# Substitutions in a minibinder against an archaeal SHSP domain

The target is an SHSP domain-containing protein from Archaeoglobales.

Target sequence: MATVVCPDVFVSHDEKDENLLIDVFLPGAEKETIRLSFTKSGFCVEARDENRDITYFGCFTLAHEVFPDKAKAKFENGVLRITVPFKKEETFEIKVE

Starting binder: NNYVLPFSREDMEEVIEIVKEGNVEALIRFLKRKAKDASPEDIIAYVKVLFELLVNIFGVDEKEVDRFFERFVEKLREQQ

Here is the predicted structure of the unmutated complex.
Amino acid sequence: MATVVCPDVFVSHDEKDENLLIDVFLPGAEKETIRLSFTKSGFCVEARDENRDITYFGCFTLAHEVFPDKAKAKFENGVLRITVPFKKEETFEIKVE
Amino acid sequence: NNYVLPFSREDMEEVIEIVKEGNVEALIRFLKRKAKDASPEDIIAYVKVLFELLVNIFGVDEKEVDRFFERFVEKLREQQ
Repeated sequence: MATVVCPDVFVSHDEKDENLLIDVFLPGAEKETIRLSFTKSGFCVEARDENRDITYFGCFTLAHEVFPDKAKAKFENGVLRITVPFKKEETFEIKVE
Repeated sequence: NNYVLPFSREDMEEVIEIVKEGNVEALIRFLKRKAKDASPEDIIAYVKVLFELLVNIFGVDEKEVDRFFERFVEKLREQQ
């Protein structure tokens, strides 16, 4: 009987506050089974560990809007490591004339 | 702030069913369960993202989602 697990996720940002760094923990998952989909404000991930008959599935909201077409992901040692640029709020001081 | 609100497969299935049924009160209860201390503004922001996922990843009809969202915001604000 297949087990469905929502993976653990950790989100941080890089030193320059230009990218979100997202770690999705998928122990035992097979790289070829990983499906990752982004919108500007969230993402979903699915993966399989055939040896333990585990399906990983989860969707996650983000506190920032991102540029999903620029997301990059690597899978190593059971961790899917995602880097995606995000939109920062800008402030502009307005001259009073 | 990089807070992530997780939704399991069962969570997403429940949300899709709620939207198809048009049950605005059920969605309010669902989100208050997921994010117990969330303000109404936080809840609206989560729903915007959730519905973005429903339309763009799960293929739920955008007009149906938009109609539901309008009713959801109206109902949530009435409960203030």

None of these binders has been made or tested, so every structure and binding effect is a prediction.

## 1. What happens to binding when the binder carries V4I?

Binding probably stays level. V4, in the binder's strand, rests against target V11 and F60. Isoleucine also reaches V9 and L62, but covering more of this hydrophobic patch brings no clear benefit. The starting binder remains the parent sequence.

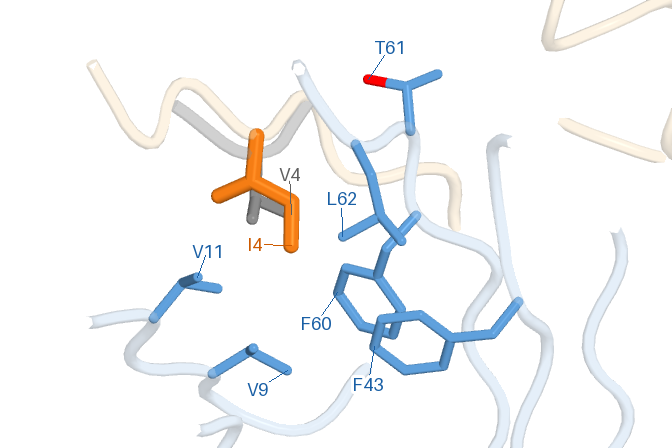
V4I beside target V9, V11, F60 and L62, with the old side chain gray, the new one orange and target residues blue. In every panel, a dashed line is a polar contact in that particular model; only those that persist from model to model count as bonds in the text.

## 2. True or false: would Y3E+P6K+V49A outperform the parent sequence?

True, it is predicted to bind better. The binder's loop residue Y3 only grazes the target, whereas E3 hydrogen-bonds to target H13 and H64 and pairs its backbone with A63. In the strand, K6 keeps proline's contact with target F60, adds C6 and forms a salt bridge with D8. In the third helix, A49 touches target S41 and T61 as valine did.

The new polar contacts plausibly help, though no substitution can be credited alone. All three carry forward into the new parent sequence.

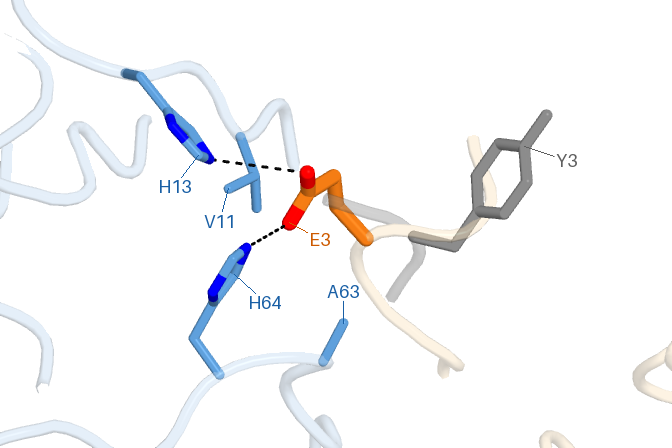
Y3E with target V11, H13, A63 and H64.

## 3. How would you characterise the impact of K6E+S8E+E52D on the bound state?

The modelled bound state is destabilised. Binder E6 loses the contacts with target C6 and D8, while E8 touches C6 as serine did. Binder D52 and R9 gain salt bridges to target K40 and E46, respectively, which apparently do not compensate. Replacing D8's positive partner with a negative charge is a likely cause, and the parent sequence stays.

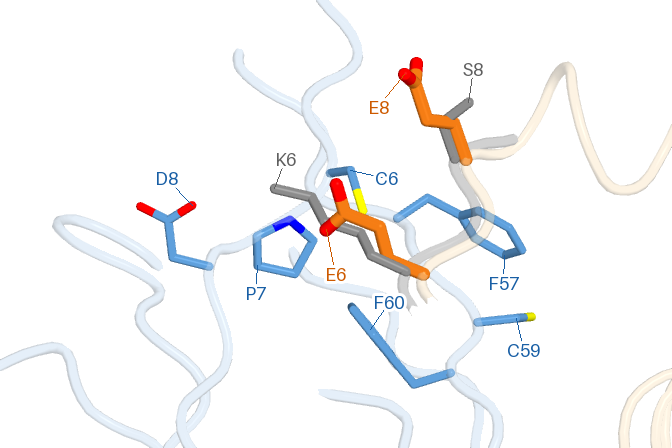
K6E and S8E near target C6, P7, D8 and F60.

## 4. How is binding affected by N2S+V4F+Y46F?

It isn't, really, according to the prediction. Binder F4 extends to target V9 and L62, much as isoleucine did. Binder positions 2 and 46 still only brush target A63 and T61, respectively. The patch around position 4 seems to accept a larger side chain without rewarding it.

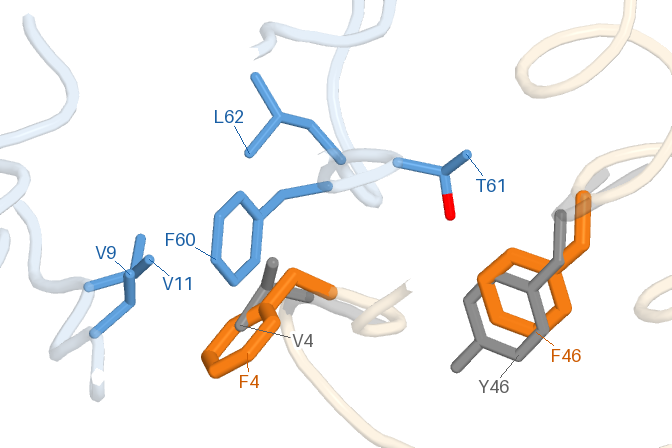
V4F and Y46F with target V9, V11, F60, T61 and L62.

## 5. What change in predicted affinity results from E52D?

Predicted affinity holds steady. In the binder's third helix, aspartate keeps the hydrogen bond to target S41 and adds a salt bridge with K40, which may be worth little if water competes for both charges. This tie suggests that the loss in design 3 came from K6E, S8E or both.

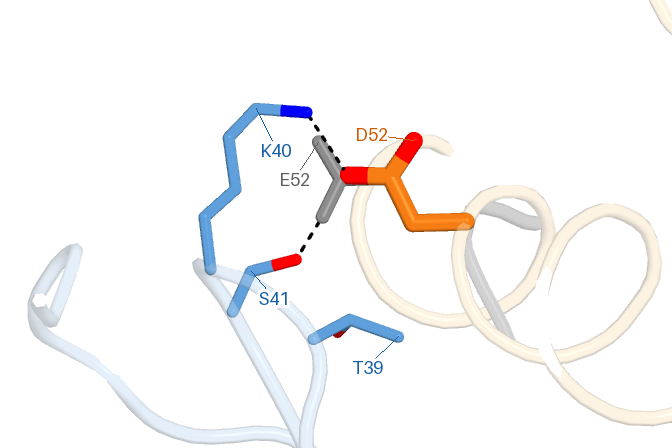
E52D beside target T39, K40 and S41.

## 6. What happens to binding when the binder carries E52Q?

Binding probably stays level. Glutamine lies against target K40 and preserves the hydrogen bond to S41. Glutamate, aspartate and glutamine all make that bond and fare alike, so negative charge appears unnecessary here.

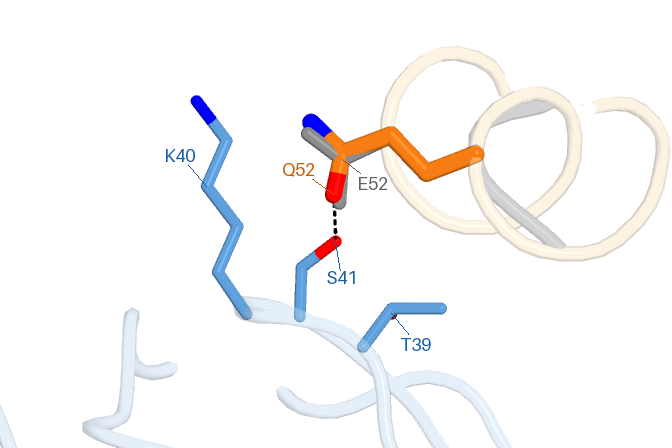
E52Q with target T39, K40 and S41.

## 7. True or false: would F7R outperform the parent sequence?

False, it is predicted to underperform by a wide margin. F7, in the binder's strand, pairs its backbone with target C59 and lays its ring against C59 and T61. Arginine keeps the backbone bond but loses the side-chain packing, and binder A49 loses touch with target S41. A flexible, charged chain is probably a poor filler for the space the ring occupied. F7 stays.

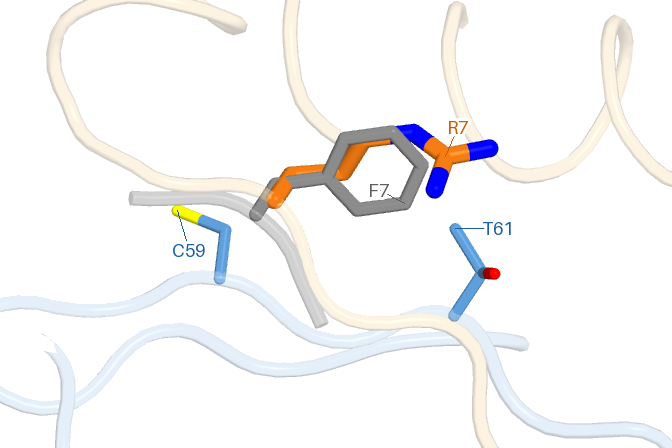
F7R next to target C59 and T61.

## 8. How would you characterise the impact of K6R on the bound state?

Its predicted stability is essentially unaltered. Arginine retains lysine's salt bridge with target D8 and its contacts with C6 and F60, and adds a hydrogen bond to the C6 backbone. Either long, positive side chain seems to serve.

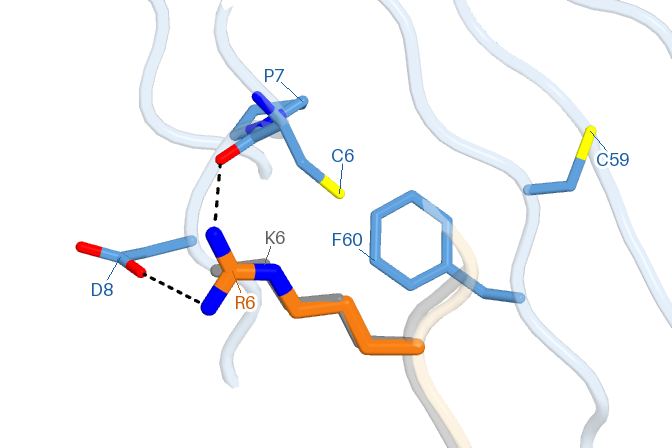
K6R among target C6, P7, D8 and F60.

## 9. How is binding affected by Y46H?

Positively, in the prediction. Y46, in the binder's third helix, only skims target T61. Histidine hydrogen-bonds to T61 and settles against T61, L62 and A63. Other contacts appear too: binder E3 with target H64, binder V4 with target L62, and binder L50 with target T61.

A smaller ring with polar nitrogens seems to fit where tyrosine and phenylalanine made little contact. Y46H joins the parent sequence.

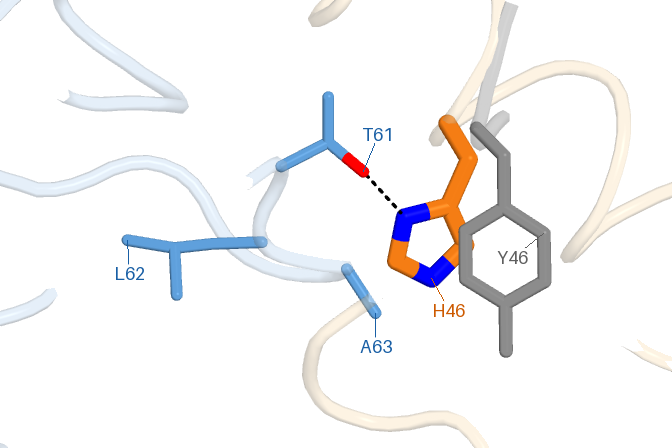
Y46H with target T61, L62 and A63.

## 10. What change in predicted affinity results from L5Y+A45I+A49D?

Predicted affinity falls sharply. Binder Y5 keeps the backbone pairing with target T61, and position 45 has no lasting target contact before or after. Binder D49 gains a hydrogen bond to target S41, but H46 loses its hydrogen bond and packing with T61, and E3 loses contact with H64.

A charge beside target T61, where valine and alanine both fitted, may disturb H46, though the other substitutions could contribute. None is kept.

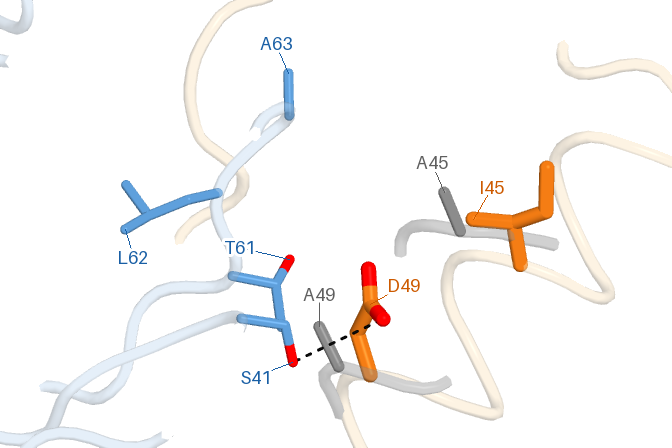
A49D and A45I with target S41, T61, L62 and A63.

## 11. What happens to binding when the binder carries F58Y?

Binding probably stays level. Binder F58, in the third helix, leans on target F57 and C59, while tyrosine makes only slight contact with them. The looser fit has no clear cost, so this position may be forgiving.

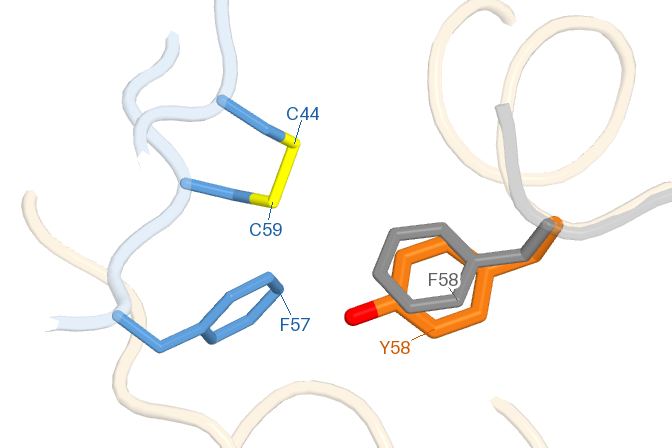
F58Y near target C44, F57 and C59.

## 12. True or false: would E3I+F7L+M12Q outperform the parent sequence?

False, it is expected to bind far more weakly. Binder I3 abandons target H13, A63 and H64 for V9, V11 and F60, while binder V4 loses target V9, V11 and L62. Binder L7 holds target C59 but not T61, and Q12, in the first helix, trades methionine's contact with C59 for F57.

The binder's N-terminal segment appears to shift, perhaps because isoleucine competes for the hydrophobic patch. Losing the F7 ring could also account for the drop, and the parent sequence stands.

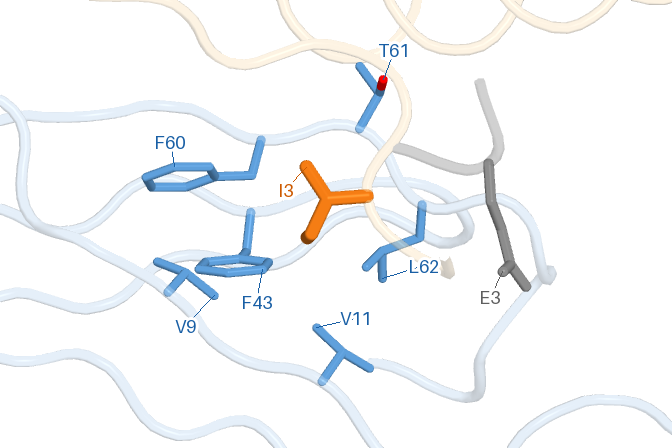
E3I, with the old binder laid onto the new pose, near target V9, V11, F60 and L62.

## 13. How would you characterise the impact of E3D on the bound state?

The modelled bound state is about as stable as before. The shorter aspartate loses the hydrogen bond to target H13 and the contact with H64, but keeps its backbone paired with A63. That pairing may matter more than reaching the histidines.

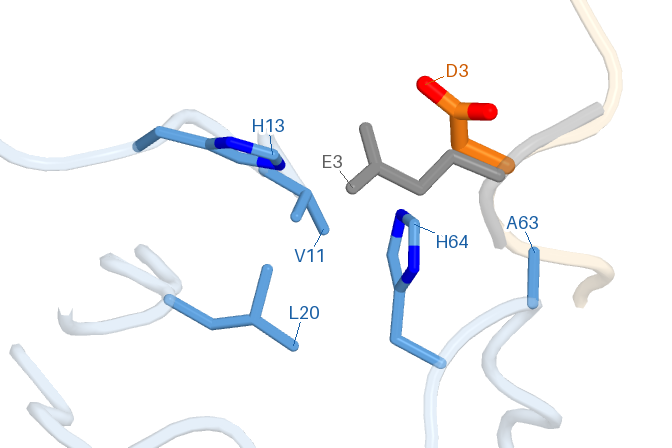
E3D with target H13, A63 and H64.

## 14. How is binding affected by L53I?

Hardly at all, by prediction. L53, in the binder's third helix, covers target G42, F43 and C44. Isoleucine exchanges F43 for C59, and this nonpolar surface seems to accept either shape.

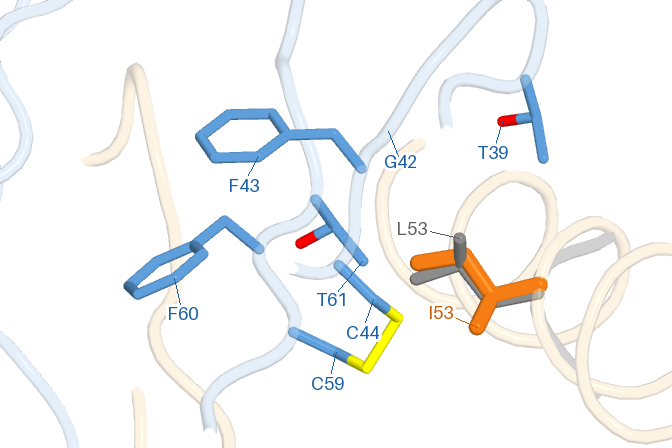
L53I against target G42, F43, C44 and C59.

## 15. What change in predicted affinity results from R9N?

Predicted affinity holds steady. R9, in the binder's first helix, lies against target V4 and F57, and asparagine retains only F57. Neither arginine's length nor its charge appears essential.

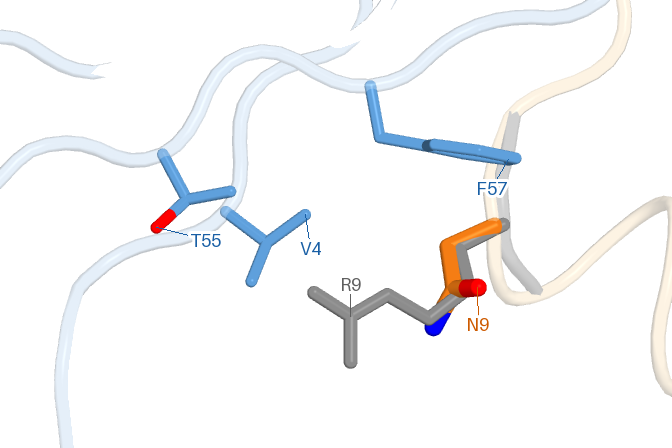
R9N with target V4, T55 and F57.

## 16. What happens to binding when the current parent sequence carries V4I?

Binding probably stays level, as in design 1. Binder V4 now already reaches target V9, V11, F60 and L62, and isoleucine adds F43. Valine appears to fill the patch well enough and is retained.

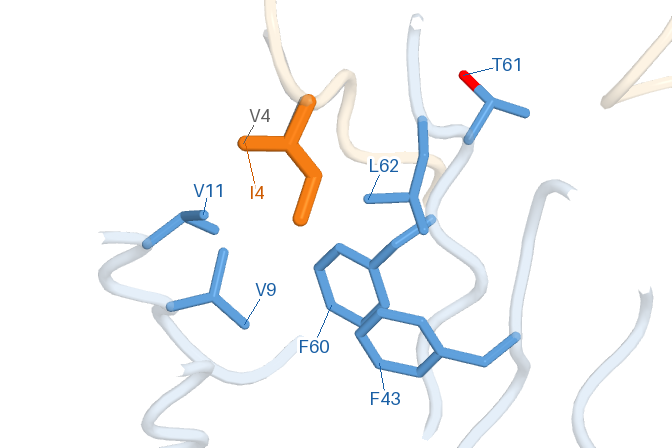
V4I among target V9, V11, F43, F60 and L62.

## 17. True or false: would F7D+S8W+N56S outperform the parent sequence?

False, it is predicted to do much worse. In the parent sequence, binder F7 rests on target C59 and T61, S8 touches C6, and N56 grazes T39. The variant yields no reliable bound structure, so its contacts cannot be described. Given F7R, a charge in place of the F7 ring is the leading suspect, although the other substitutions may share the blame.

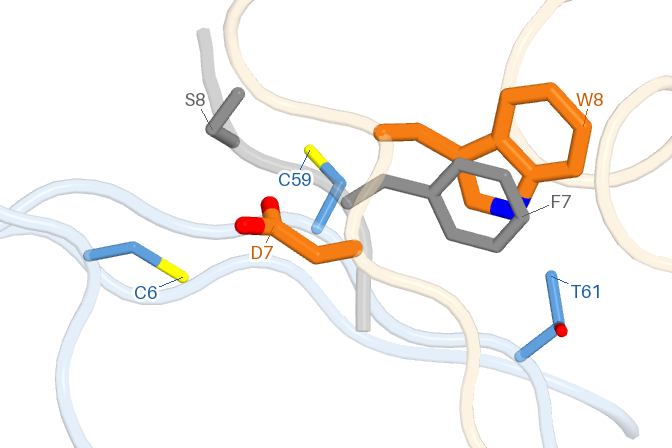
F7D and S8W with target C6, C59 and T61.

## Which design comes out best?

Design 9 does, carrying Y3E+P6K+V49A+Y46H. It is predicted to bind better than the starting binder, with a confidently modelled interface.

Final binder: NNEVLKFSREDMEEVIEIVKEGNVEALIRFLKRKAKDASPEDIIAHVKALFELLVNIFGVDEKEVDRFFERFVEKLREQQ

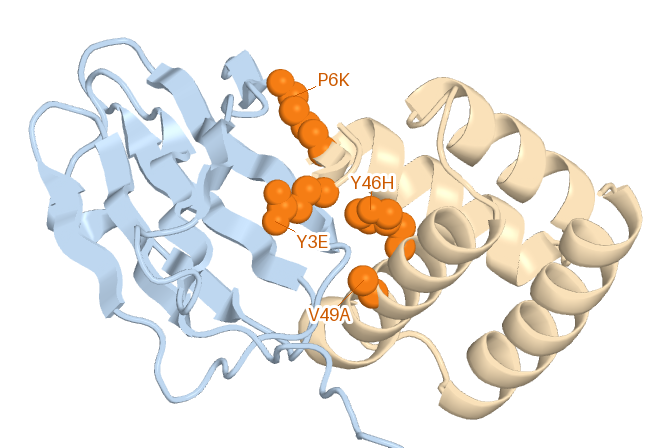
The final complex, with the target pale blue, the binder pale orange and side chains that differ from the start as orange spheres.

## What does this target want from a binder?

The predictions favor backbone pairing of binder positions 3, 5 and 7 with target A63, T61 and C59. Along that stretch, they favor glutamate or aspartate at 3, a hydrophobic residue at 4 (valine suffices), lysine or arginine at 6 facing target D8, and phenylalanine at 7. Every design that replaced F7 fared far worse.

In the binder's third helix, they favor histidine at 46 to hydrogen-bond with target T61, a small, uncharged residue at 49, a polar partner for target S41 at 52, and leucine or isoleucine at 53. Binder I57 and F58 extend the nonpolar cover to target C44 and F57, while positions 9 and 58 tolerate the alternatives tried.

Above all, the predictions argue against a charge at binder position 7. Acidic residues at 6, 8 or 49 and isoleucine at 3 are also suspect, though each was tried only alongside other substitutions. Extra bulk at 4 or a salt bridge from 52 brings no predicted gain.